Biochemist: A phenylalanine sits beside an aspartate in a loop of our target, a HAD superfamily phosphatase from the Terrabacteria group.

The target is: MKVTKKILRCGFDLDGTLFSIKLMLQRFNEATGKRIEFSQLNNYSFADVFKISDQQEYDIFSRIKTDINLHSKPLKKTANLVRHLSRQGIEIDIITARRESAMEETKIALKESGIVFDKIFINQPNKYNVIKDLNLTRYFDDQGQLIERLMKTDVADFCELTLIDAPYNQKFSCHSRFYV

The starting 75-residue minibinder is: VSDSDLYPKTPQGKRLLEQWLRVLALREEFGRLTALRDAGEATAAQAARREEVKIALRRATSAFFAEVTDANEQE

Predicted complex (target, then binder):
């Protein structure tokens, strides 16, 4: 049977899913003078982890965002899974909250990291509409609160919602976990 | 690289193709039953079948991706 229809589709977030957040952690440590280790990231919010205001977090992120968008390292196990799924004829859709202004640096980072994909959907902080419209078979994200919210919607009936296992997402509901 | 030439003719490749086809069939049936429900046209039997297919689909999807993951780790 030919799989030219590519009617099985998997969606992947970028930061924390295909790319490591360790560079962002390093830059926040530098900016705040702290020594937070990855295992100590017990909350998705860097403001909460670093005990800084939302404005302080925003100011730091604004200074470093181009650097972390360009230079964060790929998560090898996720990148390998994507490559393998693509070989099986599964469509790989990237769905990211990165803003449109980050599109070019995102394409550069994906190319330099050798991450294969079929489509990219940028500026998608609320993944629900894209998951539903694409009829995704499986969706991967490290954000626990987001995955748990999606578990309460109709997309959970047809899409396997997978958390990328991380210290900050242990308490959240999901269909499955992927260990990087 | 594209399409079905990537599925090997080994026993594992045949299992992956079988699982792929089952996931597709269940997704198609679930979509039909969901459309009937949304239109207010589902019979009681079709509503019950939709719930059965939902469970089967989740199990089939999980099994397929488990098999794919095992194949990837063996490379």
């Amino acid at each position: 049977m030919k799989v030219t229809k590519k009617i099985l589709r998997c969606g992947f977030d970028l930061d924390g899913t295909l790319f490591s957040i360790k560079l962002m952690l390093q830059r926040f440590n530098e900016a705040t003078g702290k020594r937070i280790e990855f295992s100590q990231l017990n909350n998705y919010s860097f403001a909460d982890v670093f005990k800084i205001s939302d404005q302080q977090e925003y100011d730091i992120f604004s200074r470093i965002k181009t650097d972390i968008n360009l230079h964060s390292k790929p998560l090898k196990k996720t990148a390998n899974l994507v490559r393998h799924l693509s070989r099986q004829g599964i469509e790989i859709d990237i769905i990211t909250a990165r803003r449109e202004s980050a599109m070019e640096e995102t394409k550069i980072a994906l190319k330099e990291s050798g991450i294969v994909f079929d489509k990219i959907f940028i500026n998608q902080p609320n993944k629900y509409n894209v998951i539903k419209d694409l009829n995704l078979t499986r969706y991967f994200d490290d954000q626990g609160q987001l995955i748990e919210r999606l578990m309460k919607t109709d997309v959970a009936d047809f899409c396997e919602l997978t958390l990328i296992d991380a210290p900050y997402n242990q308490k959240f509901s999901c269909h499955s976990r992927f260990y990087v | 690289v594209s399409d079905s030439d990537l599925y090997p003719k080994t026993p594992q490749g045949k299992r992956l193709l079988e699982q792929w086809l089952r996931v597709l069939a269940l997704r198609e049936e679930f979509g039909r039953l969901t459309a009937l429900r949304d239109a207010g046209e589902a019979t009681a039997a079709q509503a019950a079948r939709r719930e059965e297919v939902k469970i089967a689909l989740r199990r089939a999807t999980s099994a397929f991706f488990a098999e794919v993951t095992d194949a990837n780790e063996q490379e």

Structural biologist: That is target Phe158. All structures and binding changes here are computed, not measured.

Biochemist: Binder Lys54 forms a salt bridge with target Asp157, and binder Leu57 rests against that phenylalanine. Is histidine in place of Lys54, with lysine in place of Leu57, an improvement or a regression?

Structural biologist: A large predicted regression. This candidate cannot be placed reliably on the target, so contacts offer no explanation.

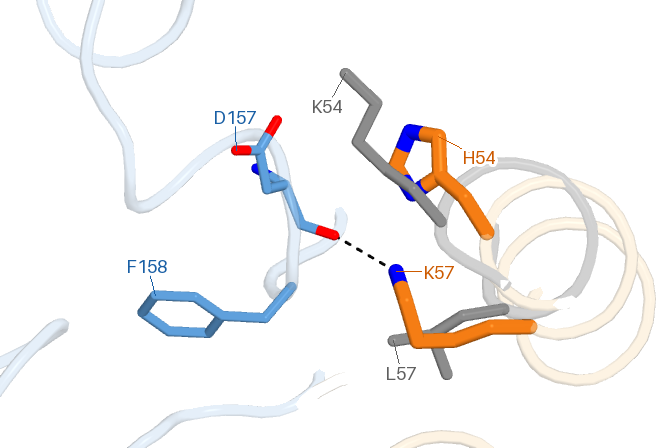
Lys54 to histidine and Leu57 to lysine, with old side chains gray, new ones orange, and target Asp157 and Phe158 blue. Throughout, dashed lines are the polar contacts of just the one model drawn; the description keeps to bonds found in a majority of the models.

Biochemist: Does histidine in place of Leu57, with glutamine in place of Thr61, strengthen binding? The threonine grazes target Thr137 and Glu160.

Structural biologist: No, predicted binding weakens sharply. Histidine still meets target Phe158, and glutamine leans on Thr137. Partly burying polar groups may be costly, but either mutation could be responsible.

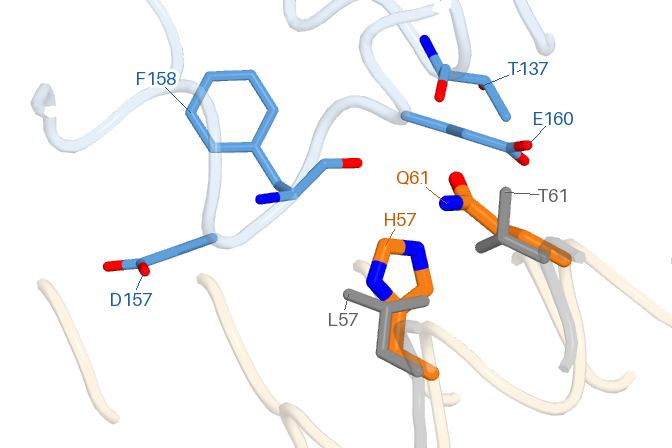
Leu57 to histidine and Thr61 to glutamine, near target Thr137 and Phe158.

Biochemist: Any penalty from alanine in place of Leu6, with isoleucine in place of Phe64? The leucine brushes target Arg87; the phenylalanine contacts target Leu8 and Ile90.

Structural biologist: Yes, a heavy predicted penalty, with no dependable bound arrangement. That hydrophobic patch may prefer the larger ring, though neither mutation is isolated.

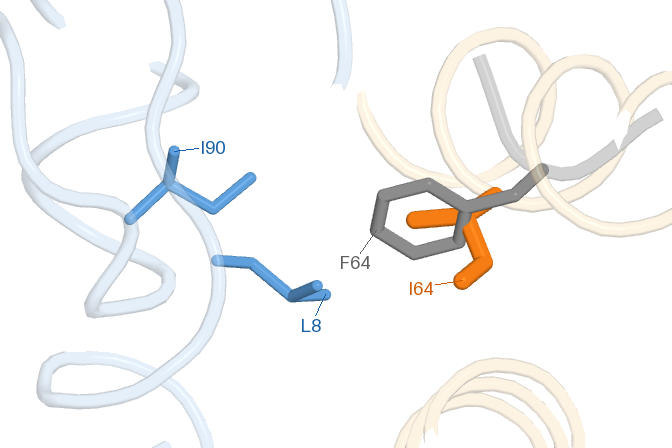
Phe64 to isoleucine, near target Leu8 and Ile90.

Biochemist: Does threonine in place of Ala71, with phenylalanine in place of Asn72, make the binder less effective? The asparagine lies against target His84, which the alanine hardly reaches.

Structural biologist: No, it is predicted to bind more effectively, and becomes the incumbent, our best so far. Threonine hydrogen-bonds to target His84, while phenylalanine covers Asn80, Leu81 and His84. Together they probably fit that helix more fully.

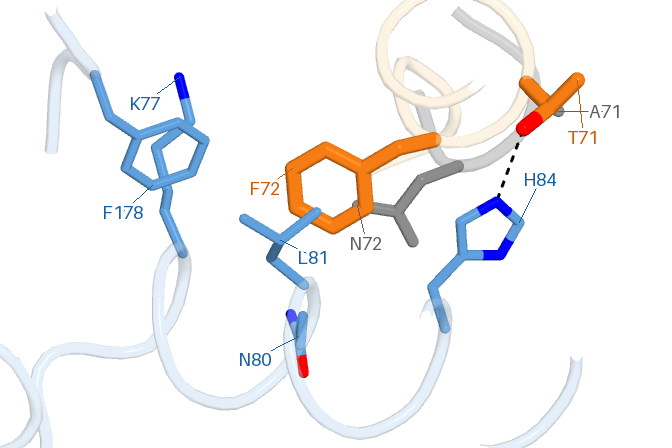
Ala71 to threonine and Asn72 to phenylalanine, near target Asn80, Leu81 and His84.

Biochemist: Is tyrosine in place of Leu57, against target Phe158, an improvement over the incumbent?

Structural biologist: No, a large predicted step backward. Tyrosine keeps that contact and hydrogen-bonds to the Phe158 backbone, but binder Arg27 loses its own bond there and sits near the like charge of target Arg9. The bulkier ring may disturb its neighbour.

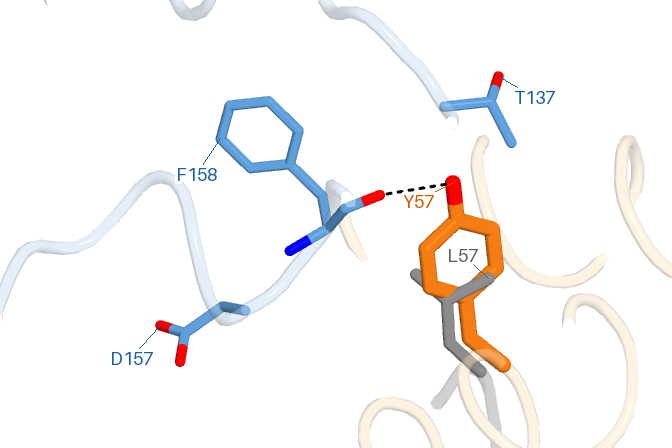
Leu57 to tyrosine, near target Thr137, Asp157 and Phe158.

Biochemist: Binder Trp20 covers target Leu8, Gly89 and Ile90. Is valine in its place favourable?

Structural biologist: Neutral in the prediction, so tryptophan stays. Valine contacts target Ile7 and Leu8, and binder Val23 also reaches Leu8, perhaps compensating for the missing ring.

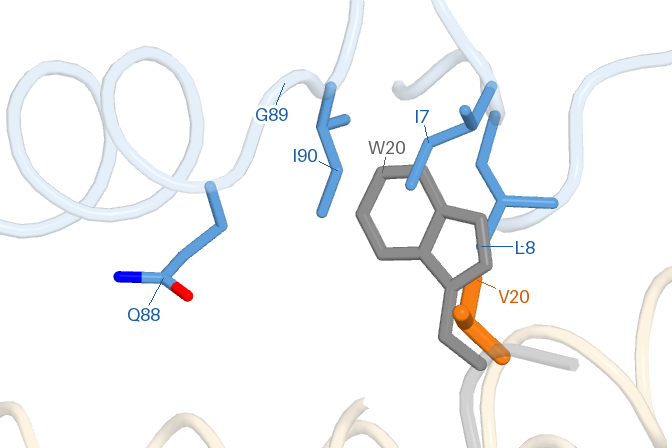
Trp20 to valine, near target Ile7, Leu8 and Ile90.

Biochemist: And leucine in place of that Trp20, with histidine in place of Thr61, which skims target Thr137 and Glu160: improvement or regression?

Structural biologist: A large computed regression. Leucine retains target Leu8 and histidine meets Thr137, while binder Thr71 loses its hydrogen bond. Since valine is tolerated at 20, histidine is the likelier culprit, though that is unproven.

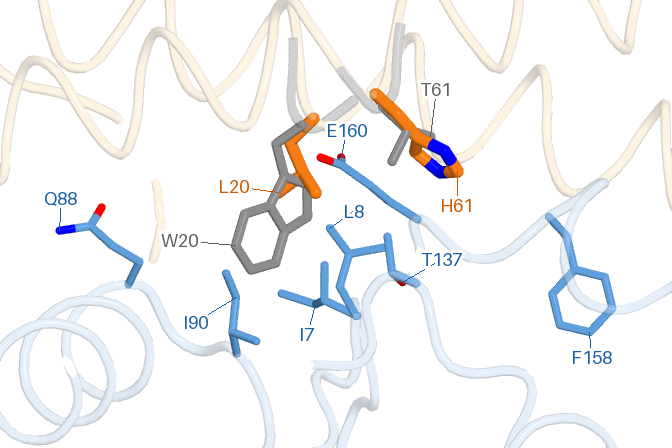
Trp20 to leucine and Thr61 to histidine, near target Leu8 and Thr137.

Biochemist: Does arginine in place of Lys54, which lies against target Asp157, bring stronger binding?

Structural biologist: No, predicted binding matches the incumbent, which stands. Arginine makes the same contact, so either long, positive side chain seems to suit the aspartate.

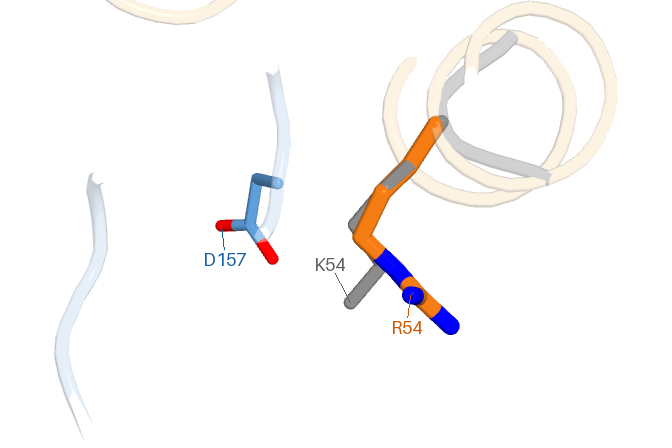
Lys54 to arginine, beside target Asp157.

Biochemist: Any penalty from aspartate in place of Thr69, which has no consistent target contact?

Structural biologist: None; it's a predicted bonus, and is carried forward. Aspartate forms a salt bridge with target Arg138, and binder Glu73 gains one with target Lys77. Complementary charges probably explain the gain.

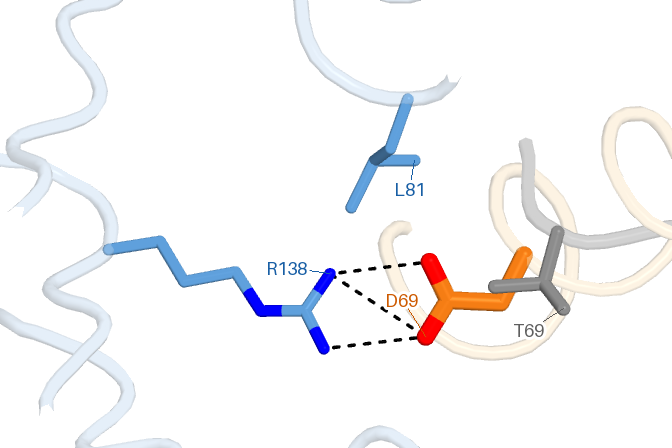
Thr69 to aspartate, near target Leu81 and Arg138.

Biochemist: Does alanine in place of Ser62, which just grazes target Glu160, make the binder less effective?

Structural biologist: No, equally effective as modelled, and serine stays. Alanine's contact is just as marginal, suggesting the hydroxyl contributes little.

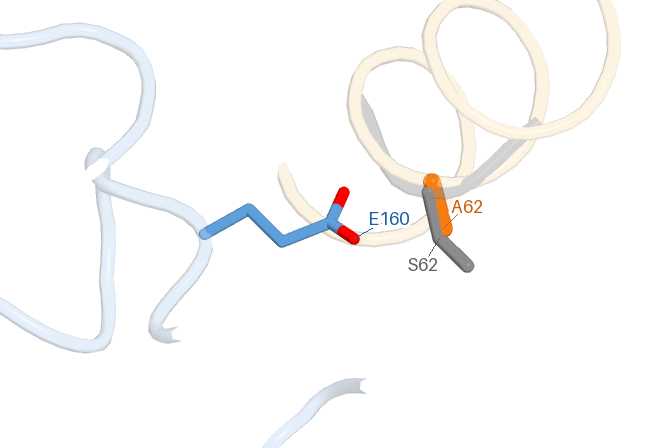
Ser62 to alanine, beside target Glu160.

Biochemist: Is arginine in place of Trp20, now touching target Leu8 and Ile90, an improvement over the incumbent?

Structural biologist: Yes, a predicted improvement, and it is kept. Arginine preserves contact with target Leu8 and hydrogen-bonds to the Gln88 backbone. Its long stem and polar tip plausibly suit a hydrophobic patch bordered by backbone carbonyls. Binder Leu6 and Phe30 also gain contacts.

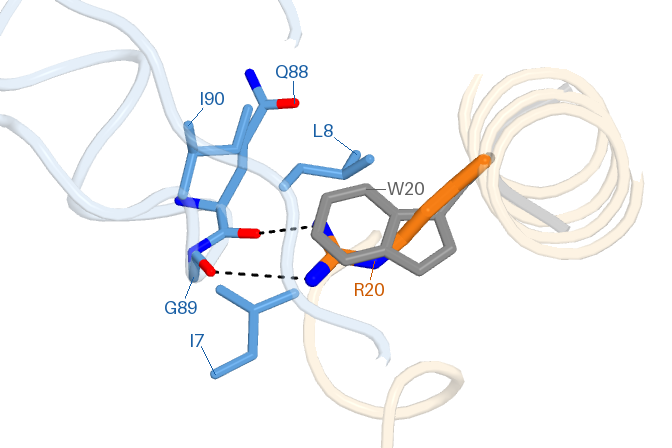
Trp20 to arginine, near target Leu8, Gln88 and Ile90.

Biochemist: Binder Leu6 now rests on target Gln88 and Gly89. Is tyrosine in its place favourable?

Structural biologist: Neither favourable nor harmful, by prediction, so leucine remains. Tyrosine touches the same residues, its ring apparently adding little.

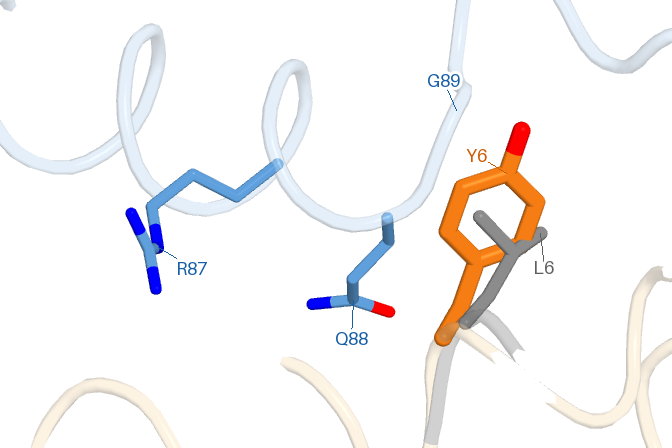
Leu6 to tyrosine, near target Arg87, Gln88 and Gly89.

Biochemist: Take isoleucine in place of Thr61, still skimming target Thr137 and Glu160, with alanine in place of Thr71, which hydrogen-bonds to target His84. Improvement or regression?

Structural biologist: Neither; the candidate is predicted on par, and the incumbent holds. Isoleucine settles against target Thr137 and Phe158, alanine gives up the hydrogen bond, and binder Arg27 switches partners. Gains and losses may cancel, or each may be small.

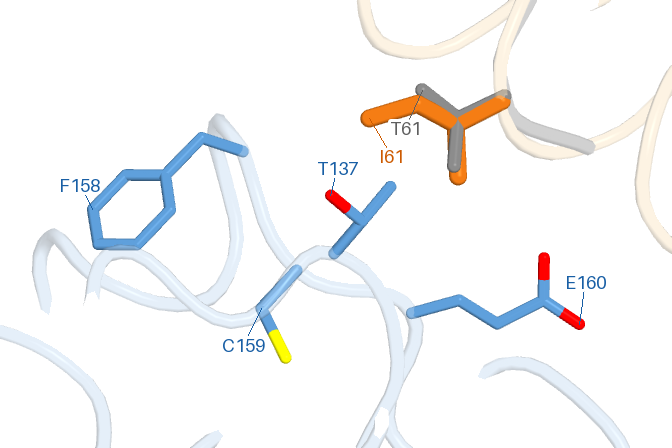
Thr61 to isoleucine, near target Thr137 and Phe158.

Biochemist: Does lysine in place of Arg20, with asparagine in place of Phe30, strengthen binding? The arginine engages target Leu8 and Gln88; the phenylalanine, target Asp157 and Phe158.

Structural biologist: No, computed binding is about the same, and neither is kept. Lysine reproduces arginine's contacts, while asparagine scarcely reaches target Phe158. A salt bridge from binder Lys54 to target Asp157 may offset that loss.

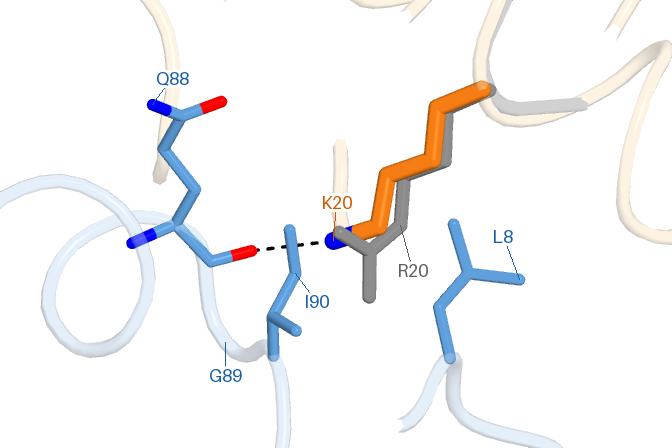
Arg20 to lysine, near target Leu8 and Gln88.

Biochemist: Any penalty from leucine in place of Phe65, which spans target Cys10, Thr137, Arg138 and Glu160?

Structural biologist: None predicted, and no bonus either, so phenylalanine stays. Leucine keeps only target Arg138 and Glu160, suggesting the ring's extra reach is dispensable.

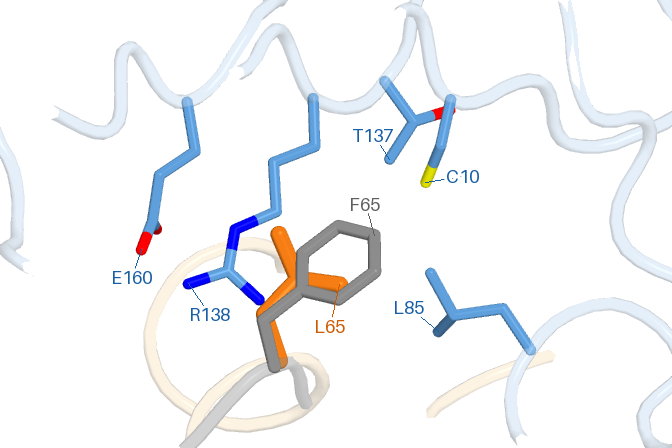
Phe65 to leucine, near target Cys10, Thr137, Arg138 and Glu160.

Biochemist: Which candidate is best overall?

Structural biologist: The one carrying Arg20, Asp69, Thr71 and Phe72, predicted to bind far better than the start, with a confidently modelled interface.

Its sequence is: VSDSDLYPKTPQGKRLLEQRLRVLALREEFGRLTALRDAGEATAAQAARREEVKIALRRATSAFFAEVDDTFEQE

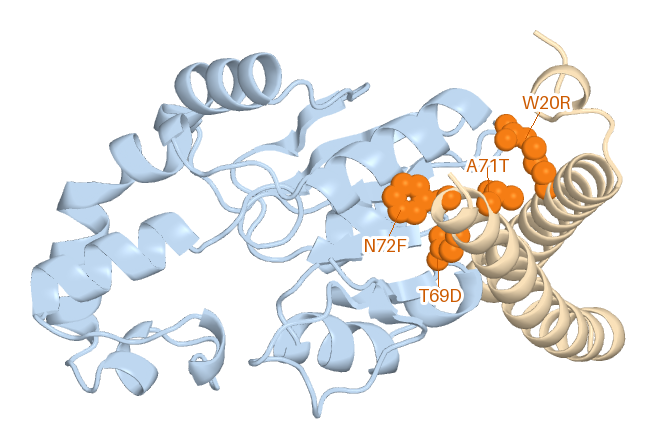
The final complex, with the target pale blue, the binder pale orange, and side chains differing from the start as orange spheres.

Biochemist: So what does this target want from a binder?

Structural biologist: The predictions favour threonine and phenylalanine together at binder positions 71 and 72, against the target's His84 helix, and an acid at 69 facing target Arg138. At 20 they favour a long hydrogen-bond donor reaching across target Leu8 to the Gln88 backbone. Around target Asp157 and Phe158, the best model has leucine at 57, a positive side chain at 54, and binder Arg27 bonding to the target backbone. Binder positions 6, 62 and 65 allow some latitude.

The predictions argue against tyrosine at 57, despite its added hydrogen bond. Less certainly, because these mutations come in pairs, they also disfavour lysine or histidine at 57, larger polar residues at 61, and giving up the ring at 64.